# Side-chain swaps in a nanobody against a BrnT family toxin

The nanobody covers a surface of a gammaproteobacterial BrnT family toxin made of an exposed N-terminal strand edge and neighbouring helices. CDR2 pairs with the strand, CDR3 meets a helix, and framework residues add salt bridges. All structures and binding effects here are model predictions, not experimental findings.

Target sequence: MNITFDPAKDRLNIANHGVSLALAARLEWDLMVCREDDREDYGELRLQCFAPIADQLYCVICIEDDDDYRIISLREATPREVRNYARDRQDW

Starting nanobody: QVQLQESGGGLVQAGGSLRLSCAASGNTSGIKLMGWYRQAPGKEREFVAGILDGVLIYADSVKGRFTISRDNAKNTVYLQMNSLKPEDTAVYYCAASLDYLKNFYWGQGTQVTVSS

Backbone model:
């Protein structure tokens, strides 16, 4: 598995959210819950995914391409999103 | 207490290849990230490639052309740079972090110049 991103997007993500996109390497990808991100249409399938890093849930916007993930944004999940994630995991 | 030493930079024609090396010494057992950043004149330092907990990370602009690897026995990371372009011209800095992309140690930098 490889992670890629635009360095300009990385700088913006640090400015906006205080985290580098490279931190996506620490996500527990096998615990992720994803859905198609339909808020924007840019020609590639974007996913909105939630997965933990240690004790903190994160929201990552990404594009899956074979074994690789191109990271668009990364931020901590909101309290509402944490509750939704816990509910979604419970259904399994 | 981590020292980083880069080598392998130089002048190369577009389309050519270079291999950068970065050897870590000192208290290296806690390093979480090792990798490469670059800075062209008048531009901000930007991420190029890294290894974080065994995961390979690349900037979009270098994916498929650059390959990062690590020799754990030598505490050394390598950057194989193929299909070089003039826009790859920059000072390349080795970086290490014990704190997951915080509080970096930096090498002195090695110049890479790609001519047309």
């Amino acid at each position: 598995m490889n992670i890629t991103f635009d360095p300009a997007k990385d700088r913006l993500n640090i400015a906006n959210h205080g985290v580098s996109l490279a931190l996506a390497a620490r996500l527990e990808w096998d615990l992720m819950v994803c859905r198609e991100d339909d808020r924007e249409d840019y020609g590639e399938l974007r996913l909105q995914c939630f997965a933990p890093i240690a004790d903190q849930l994160y929201c990552v916007i990404c594009i899956e391409d074979d074994d690789d993930y191109r990271i668009i944004s990364l931020r901590e999940a909101t309290p509402r999103e944490v509750r939704n994630y816990a509910r979604d995991r419970q259904d399994w | 207490q981590v020292q980083l030493q880069e080598s392998g930079g130089g002048l190369v024609q577009a389309g050519g290849s270079l291999r950068l090396s970065c050897a870590a010494s000192g208290n290296t057992s806690g390093i979480k990230l090792m990798g490469w950043y670059r800075q062209a004149p008048g531009k901000e330092r930007e991420f190029v490639a890294g290894i974080l907990d065994g995961v390979l990370i690349y900037a979009d602009s270098v994916k498929g052309r650059f390959t990062i690897s690590r020799d754990n026995a030598k505490n050394t990371v390598y950057l194989q740079m193929n299909s070089l372009k003039p826009e790859d011209t920059a000072v390349y800095y080795c970086a290490a972090s014990l704190d997951y992309l915080k509080n970096f140690y930096w090498g002195q930098g090695t110049q890479v110049t790609v001519s047309s």

Numbering is sequential along each chain, rather than by an antibody scheme. Swaps are always in the binder. Each variant is built on and compared with the template, the best design so far.

## 1. L52F/Y100K/L101I

Binder L52 rests on target A25 and R26, Y100 on R26, and L101 on A22 and L23. Swapping all three is predicted to be strongly deleterious. No reliable pose emerges, though lysine beside a target arginine could be repulsive.

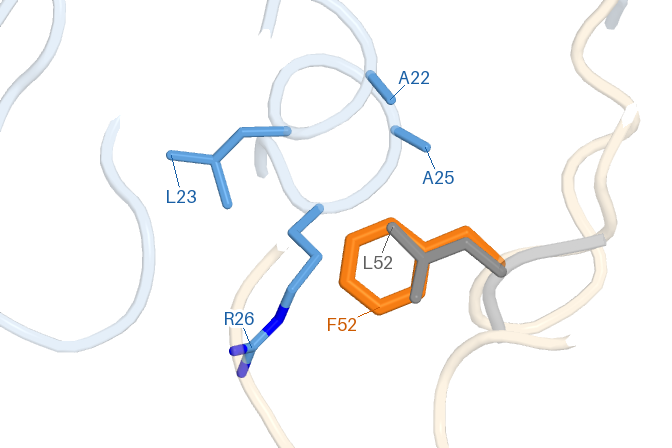
L52F near target A25 and R26, with the old side chain gray, the new one orange and target residues blue. These views use one predicted model apiece and draw its polar contacts as dashes; the text counts only contacts that most of the models share.

## 2. I57L/Y100G

Binder I57 sits against target I3, F5, A22 and A25, and Y100 against R26. The variant outperforms in silico and becomes the template. L57 loses target F5, and G100 only grazes R26. That arginine gains a salt bridge with binder D53 and a backbone-mediated hydrogen bond with D99, so removing the ring may let it reach polar partners.

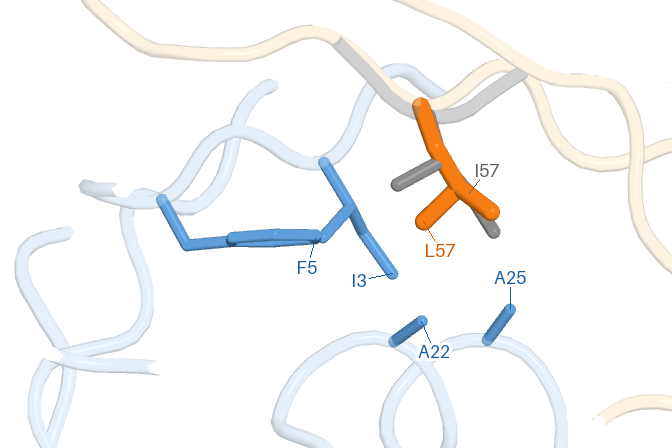
I57L among target I3, F5, A22 and A25.

## 3. V55Y/Y58Q

Binder V55 touches target M1, I3 and A25, while Y58 pairs backbone to backbone with I3 and F5. Predicted binding is much weaker. Q58 keeps the pairing and meets target T4, but Y55 loses I3 and binder L52 leaves A25, suggesting disturbed hydrophobic packing.

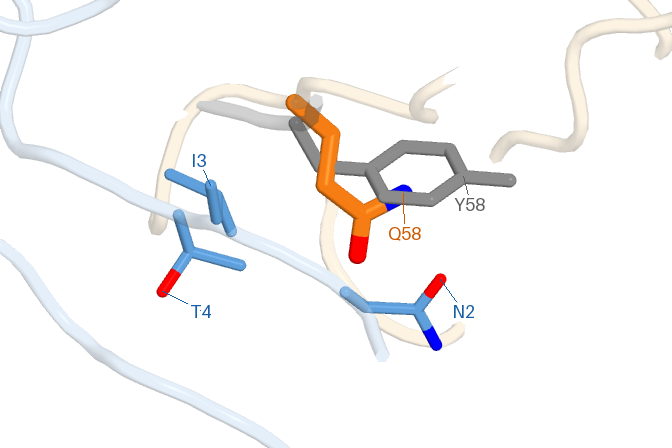
Y58Q beside target N2, I3 and T4.

## 4. V55T/L57Y

Binder V55 and L57 share target I3 and A25. The swaps are expected to hurt badly. The model cannot place the binder with confidence; added polarity or bulk may suit this nonpolar patch poorly.

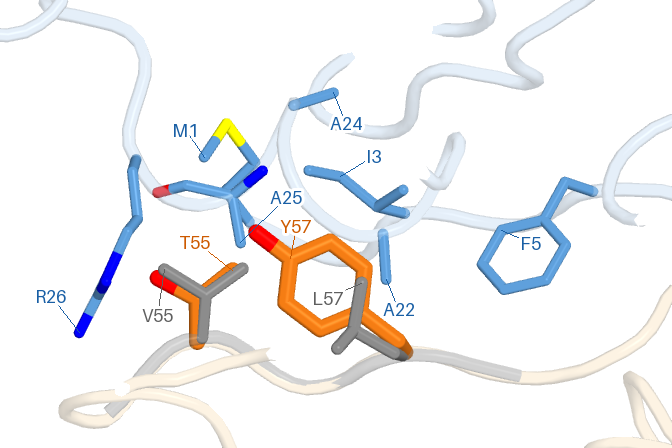
V55T/L57Y laid onto the template's pose, near target M1, I3, F5, A22 and A25.

## 5. K32W/Y58L/L101Q

Binder K32 brushes target R26, Y58 pairs with the strand, and L101 covers A22 and L23. This variant underperforms heavily in silico. Its pose is uncertain, so no swap can be singled out.

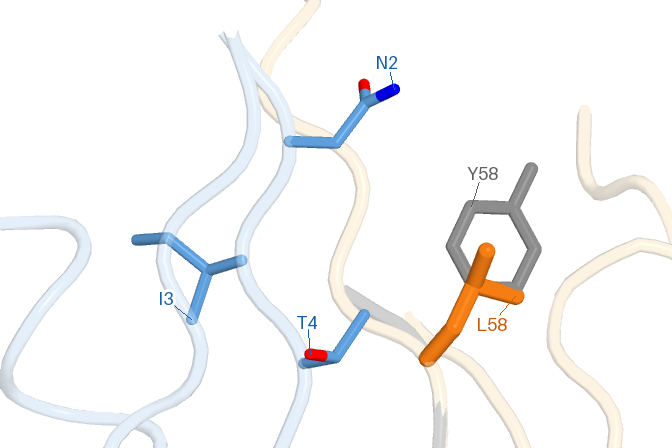
Y58L beside target N2, I3 and T4.

## 6. V55Q/A59F

Binder V55 lies on target M1, I3 and A25, and A59 on P7. Together the swaps are predicted to diminish binding sharply. No dependable complex forms, perhaps because glutamine is too polar or phenylalanine too large.

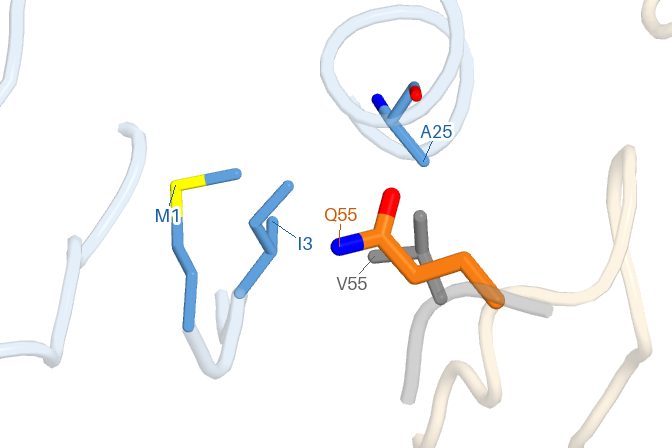
V55Q near target M1, I3 and A25.

## 7. L56K/Y58F

Both binder residues hydrogen-bond through their backbones, L56 to target I3 and Y58 to I3 and F5. The variant is predicted to bind more tightly and is the new template. These bonds persist unchanged, so the contacts do not explain the gain.

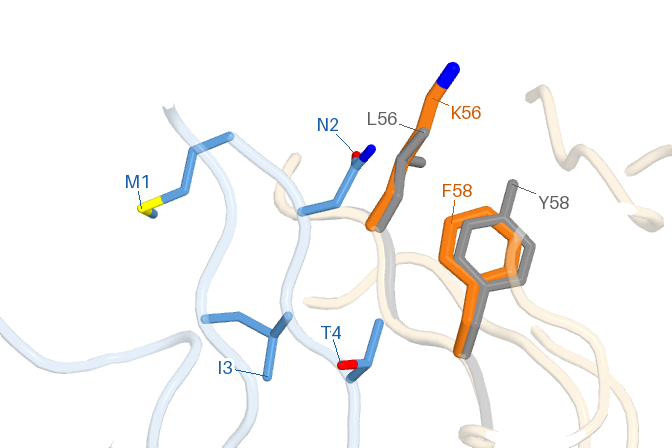
L56K/Y58F along target M1, N2, I3 and T4.

## 8. L57I/F58Y/F104Y

Binder L57 contacts target I3, A22 and A25, F58 pairs with the strand, and F104 has no lasting contact. The set is predicted to be highly deleterious. I57 regains target F5, the pairing holds and Y104 stays off the interface, while binder L101 loses A22. These small shifts hardly account for the drop.

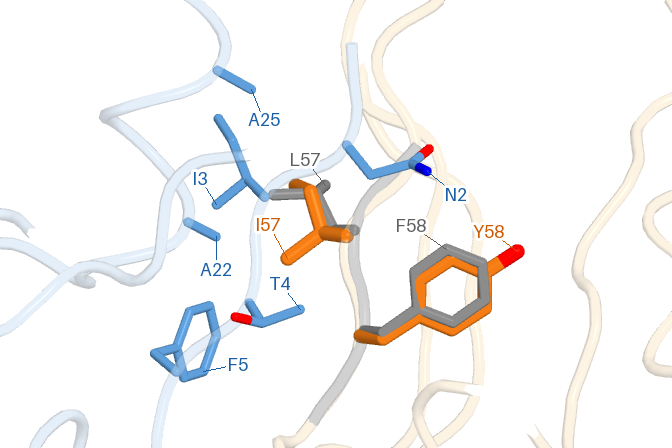
L57I/F58Y near target I3, T4, F5, A22 and A25.

## 9. L57Y/G100Y

Binder L57 nestles against target I3, A22 and A25, and G100 skims R26. Much weaker binding is predicted, with no trustworthy pose. Tyrosine at 100 was accommodated in the starting design, which points suspicion at crowding by Y57, shared with variant 4.

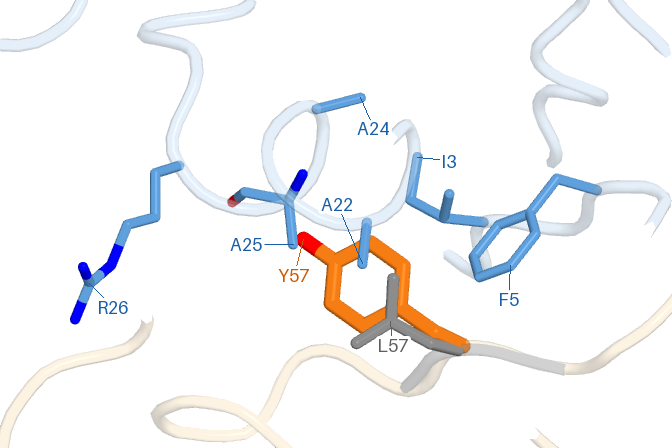
L57Y laid onto the template's pose, near target I3, F5, A22 and A25.

## 10. L52W/F58V/L101V

Binder L52 and L101 line the target helix from A22 to R26, and F58 pairs with the strand. In silico the variant underperforms by a wide margin. Its placement is unresolved; as in variant 1, a ring at 52 may be too bulky.

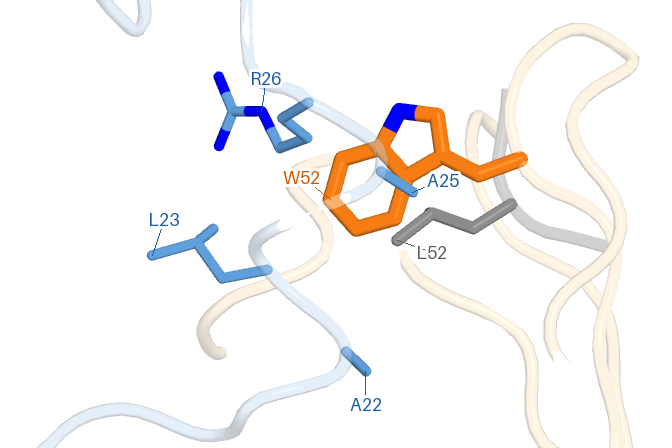
L52W near target A22, L23, A25 and R26.

## 11. V55Y/F58M/L101V

Binder V55 meets target M1 and A25, F58 the strand backbone, and L101 A22 and L23. These swaps are expected to hurt severely. No convincing pose remains to interpret, although V55Y also appeared in variant 3.

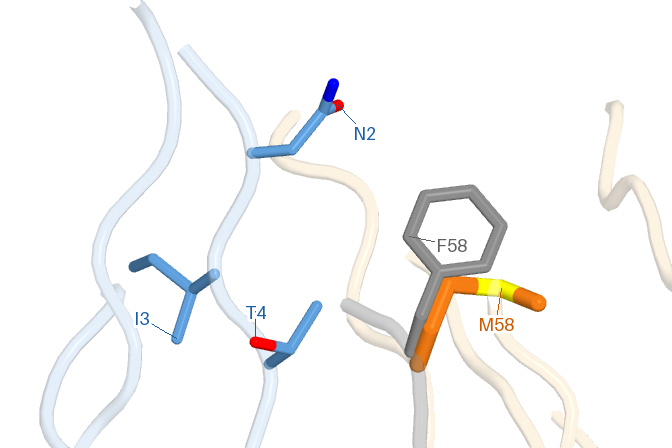
F58M beside target N2, I3 and T4.

## 12. L52I/L57V

Binder L52 covers target A25 and R26, and L57 covers I3, A22 and A25. Predicted binding diminishes greatly. I52 adds target A22, V57 trades A25 for F5, and binder D99 loses its bond to R26. Valine may be too short to span from strand to helix.

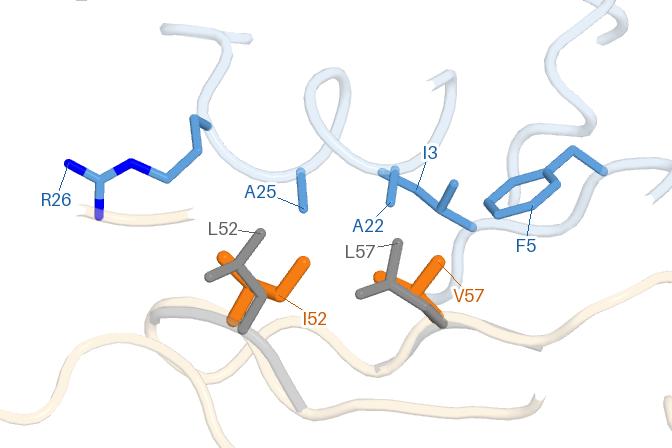
L52I/L57V among target I3, F5, A22, A25 and R26.

## 13. L57V/F58D

Binder L57 links target I3 to A22 and A25, while F58 pairs with I3 and F5. The combination is predicted to be strongly deleterious. V57 again trades target A25 for F5. D58 keeps the backbone bonds, though aspartate generally favors strands less than phenylalanine does.

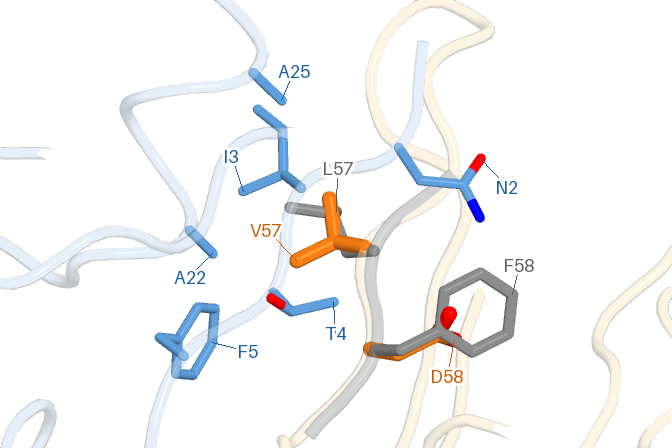
L57V/F58D near target I3, T4, F5, A22 and A25.

## 14. K56F/G100D/L101V

Binder K56 bonds to the backbone of target I3, G100 grazes R26, and L101 touches A22 and L23. The predicted effect is neutral, and the template stays. F56 keeps its bond, D100 meets target L23 and forms a salt bridge with R26, and V101 shifts to S20 and A22. Binder D99 loses its bond to R26, so gains and losses may cancel.

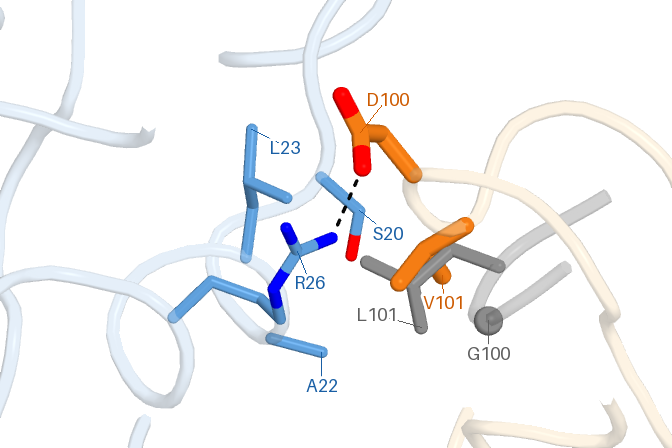
G100D/L101V near target S20, A22, L23 and R26.

## 15. D53N/D99S

Both binder aspartates engage target R26, D53 by a salt bridge and D99 by a backbone-mediated hydrogen bond. The variant is predicted to bind far more weakly. Neither replacement does more than brush R26. Since variant 14 tolerated losing the D99 bond, the missing salt bridge is the likelier cause.

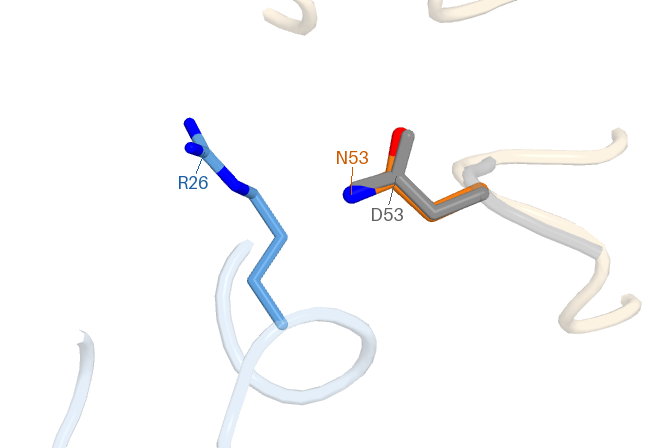
D53N beside target R26.

## 16. L33F/L57I/G100D

Binder L33 has no persistent target contact, L57 touches I3, A22 and A25, and G100 lies at the edge of R26. The swaps are predicted to boost binding and are carried forward. F33 stays off the interface, I57 recovers target F5, and D100 rests on L23 and joins D53 in salt-bridging R26. Fuller packing and charge pairing may work together, since variants 8 and 14 each had one of these swaps without improving; F33 could also contribute indirectly.

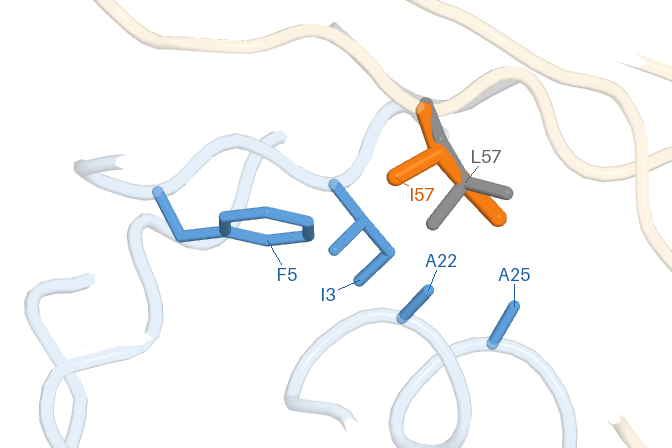
L57I among target I3, F5, A22 and A25.

## 17. L52M/L101Y

Binder L52 leans on target A25 and R26, and L101 on A22. The pair underperforms markedly in silico. M52 keeps both partners and Y101 adds target S20, but binder D100 no longer packs against R26, nor E44 against R11. The new shapes may nudge the binder out of its close fit.

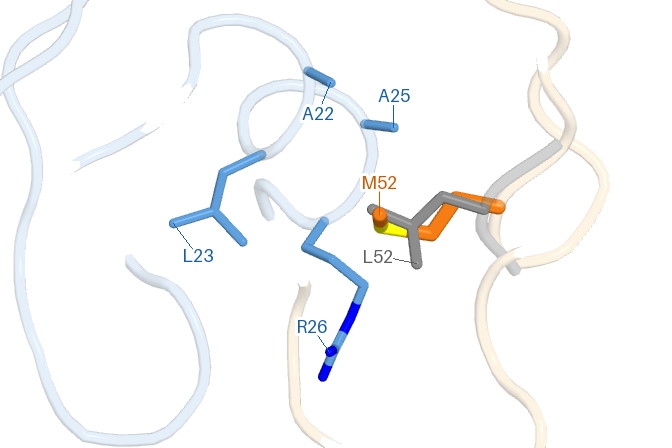
L52M near target A22, L23, A25 and R26.

## 18. D53I/F58R/L101I

Binder D53 forms a salt bridge with target R26, F58 pairs with the strand, and L101 touches A22. A large loss of binding is predicted. The pose is unreliable, but removing the charge at 53 plausibly contributes, as in variant 15.

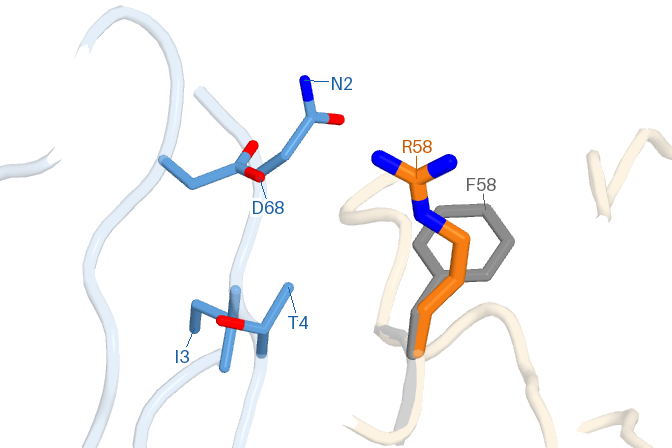
F58R near target N2, I3, T4 and D68.

## What the predictions favor against this target

The best design is variant 16, which carries L33F/L56K/Y58F/Y100D relative to the start. It far outperforms the starting nanobody in silico, and its interface is modelled with confidence.

Final nanobody: QVQLQESGGGLVQAGGSLRLSCAASGNTSGIKFMGWYRQAPGKEREFVAGILDGVKIFADSVKGRFTISRDNAKNTVYLQMNSLKPEDTAVYYCAASLDDLKNFYWGQGTQVTVSS

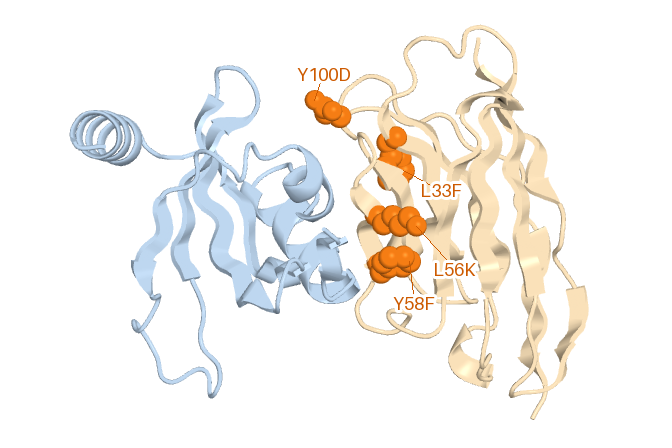
The final complex, with the target pale blue, the binder pale orange and side chains that differ from the start as orange spheres.

The predictions favor a CDR2 strand that pairs with target I3 and F5 through the backbones of binder 56 and 58. Position 56 accepts varied side chains, while 58 does best as phenylalanine. Binder D60 extends the pairing and forms a salt bridge with target R70, as K63 does with D68 and E46 with R11, though these framework residues were never swapped.

The nonpolar patch of target M1, I3, F5, A22 and A25 favors aliphatic binder residues: leucine at 52 and 101, valine at 55, and isoleucine or leucine at 57. Target R26 favors acidic partners, supplied by binder D53 and D100.

The changes to avoid appear to be rings at 52, 55 or 57, polar residues at 55, valine at 57, and loss of the charge at 53. Each was tested only alongside other swaps, so these individual preferences remain inferences.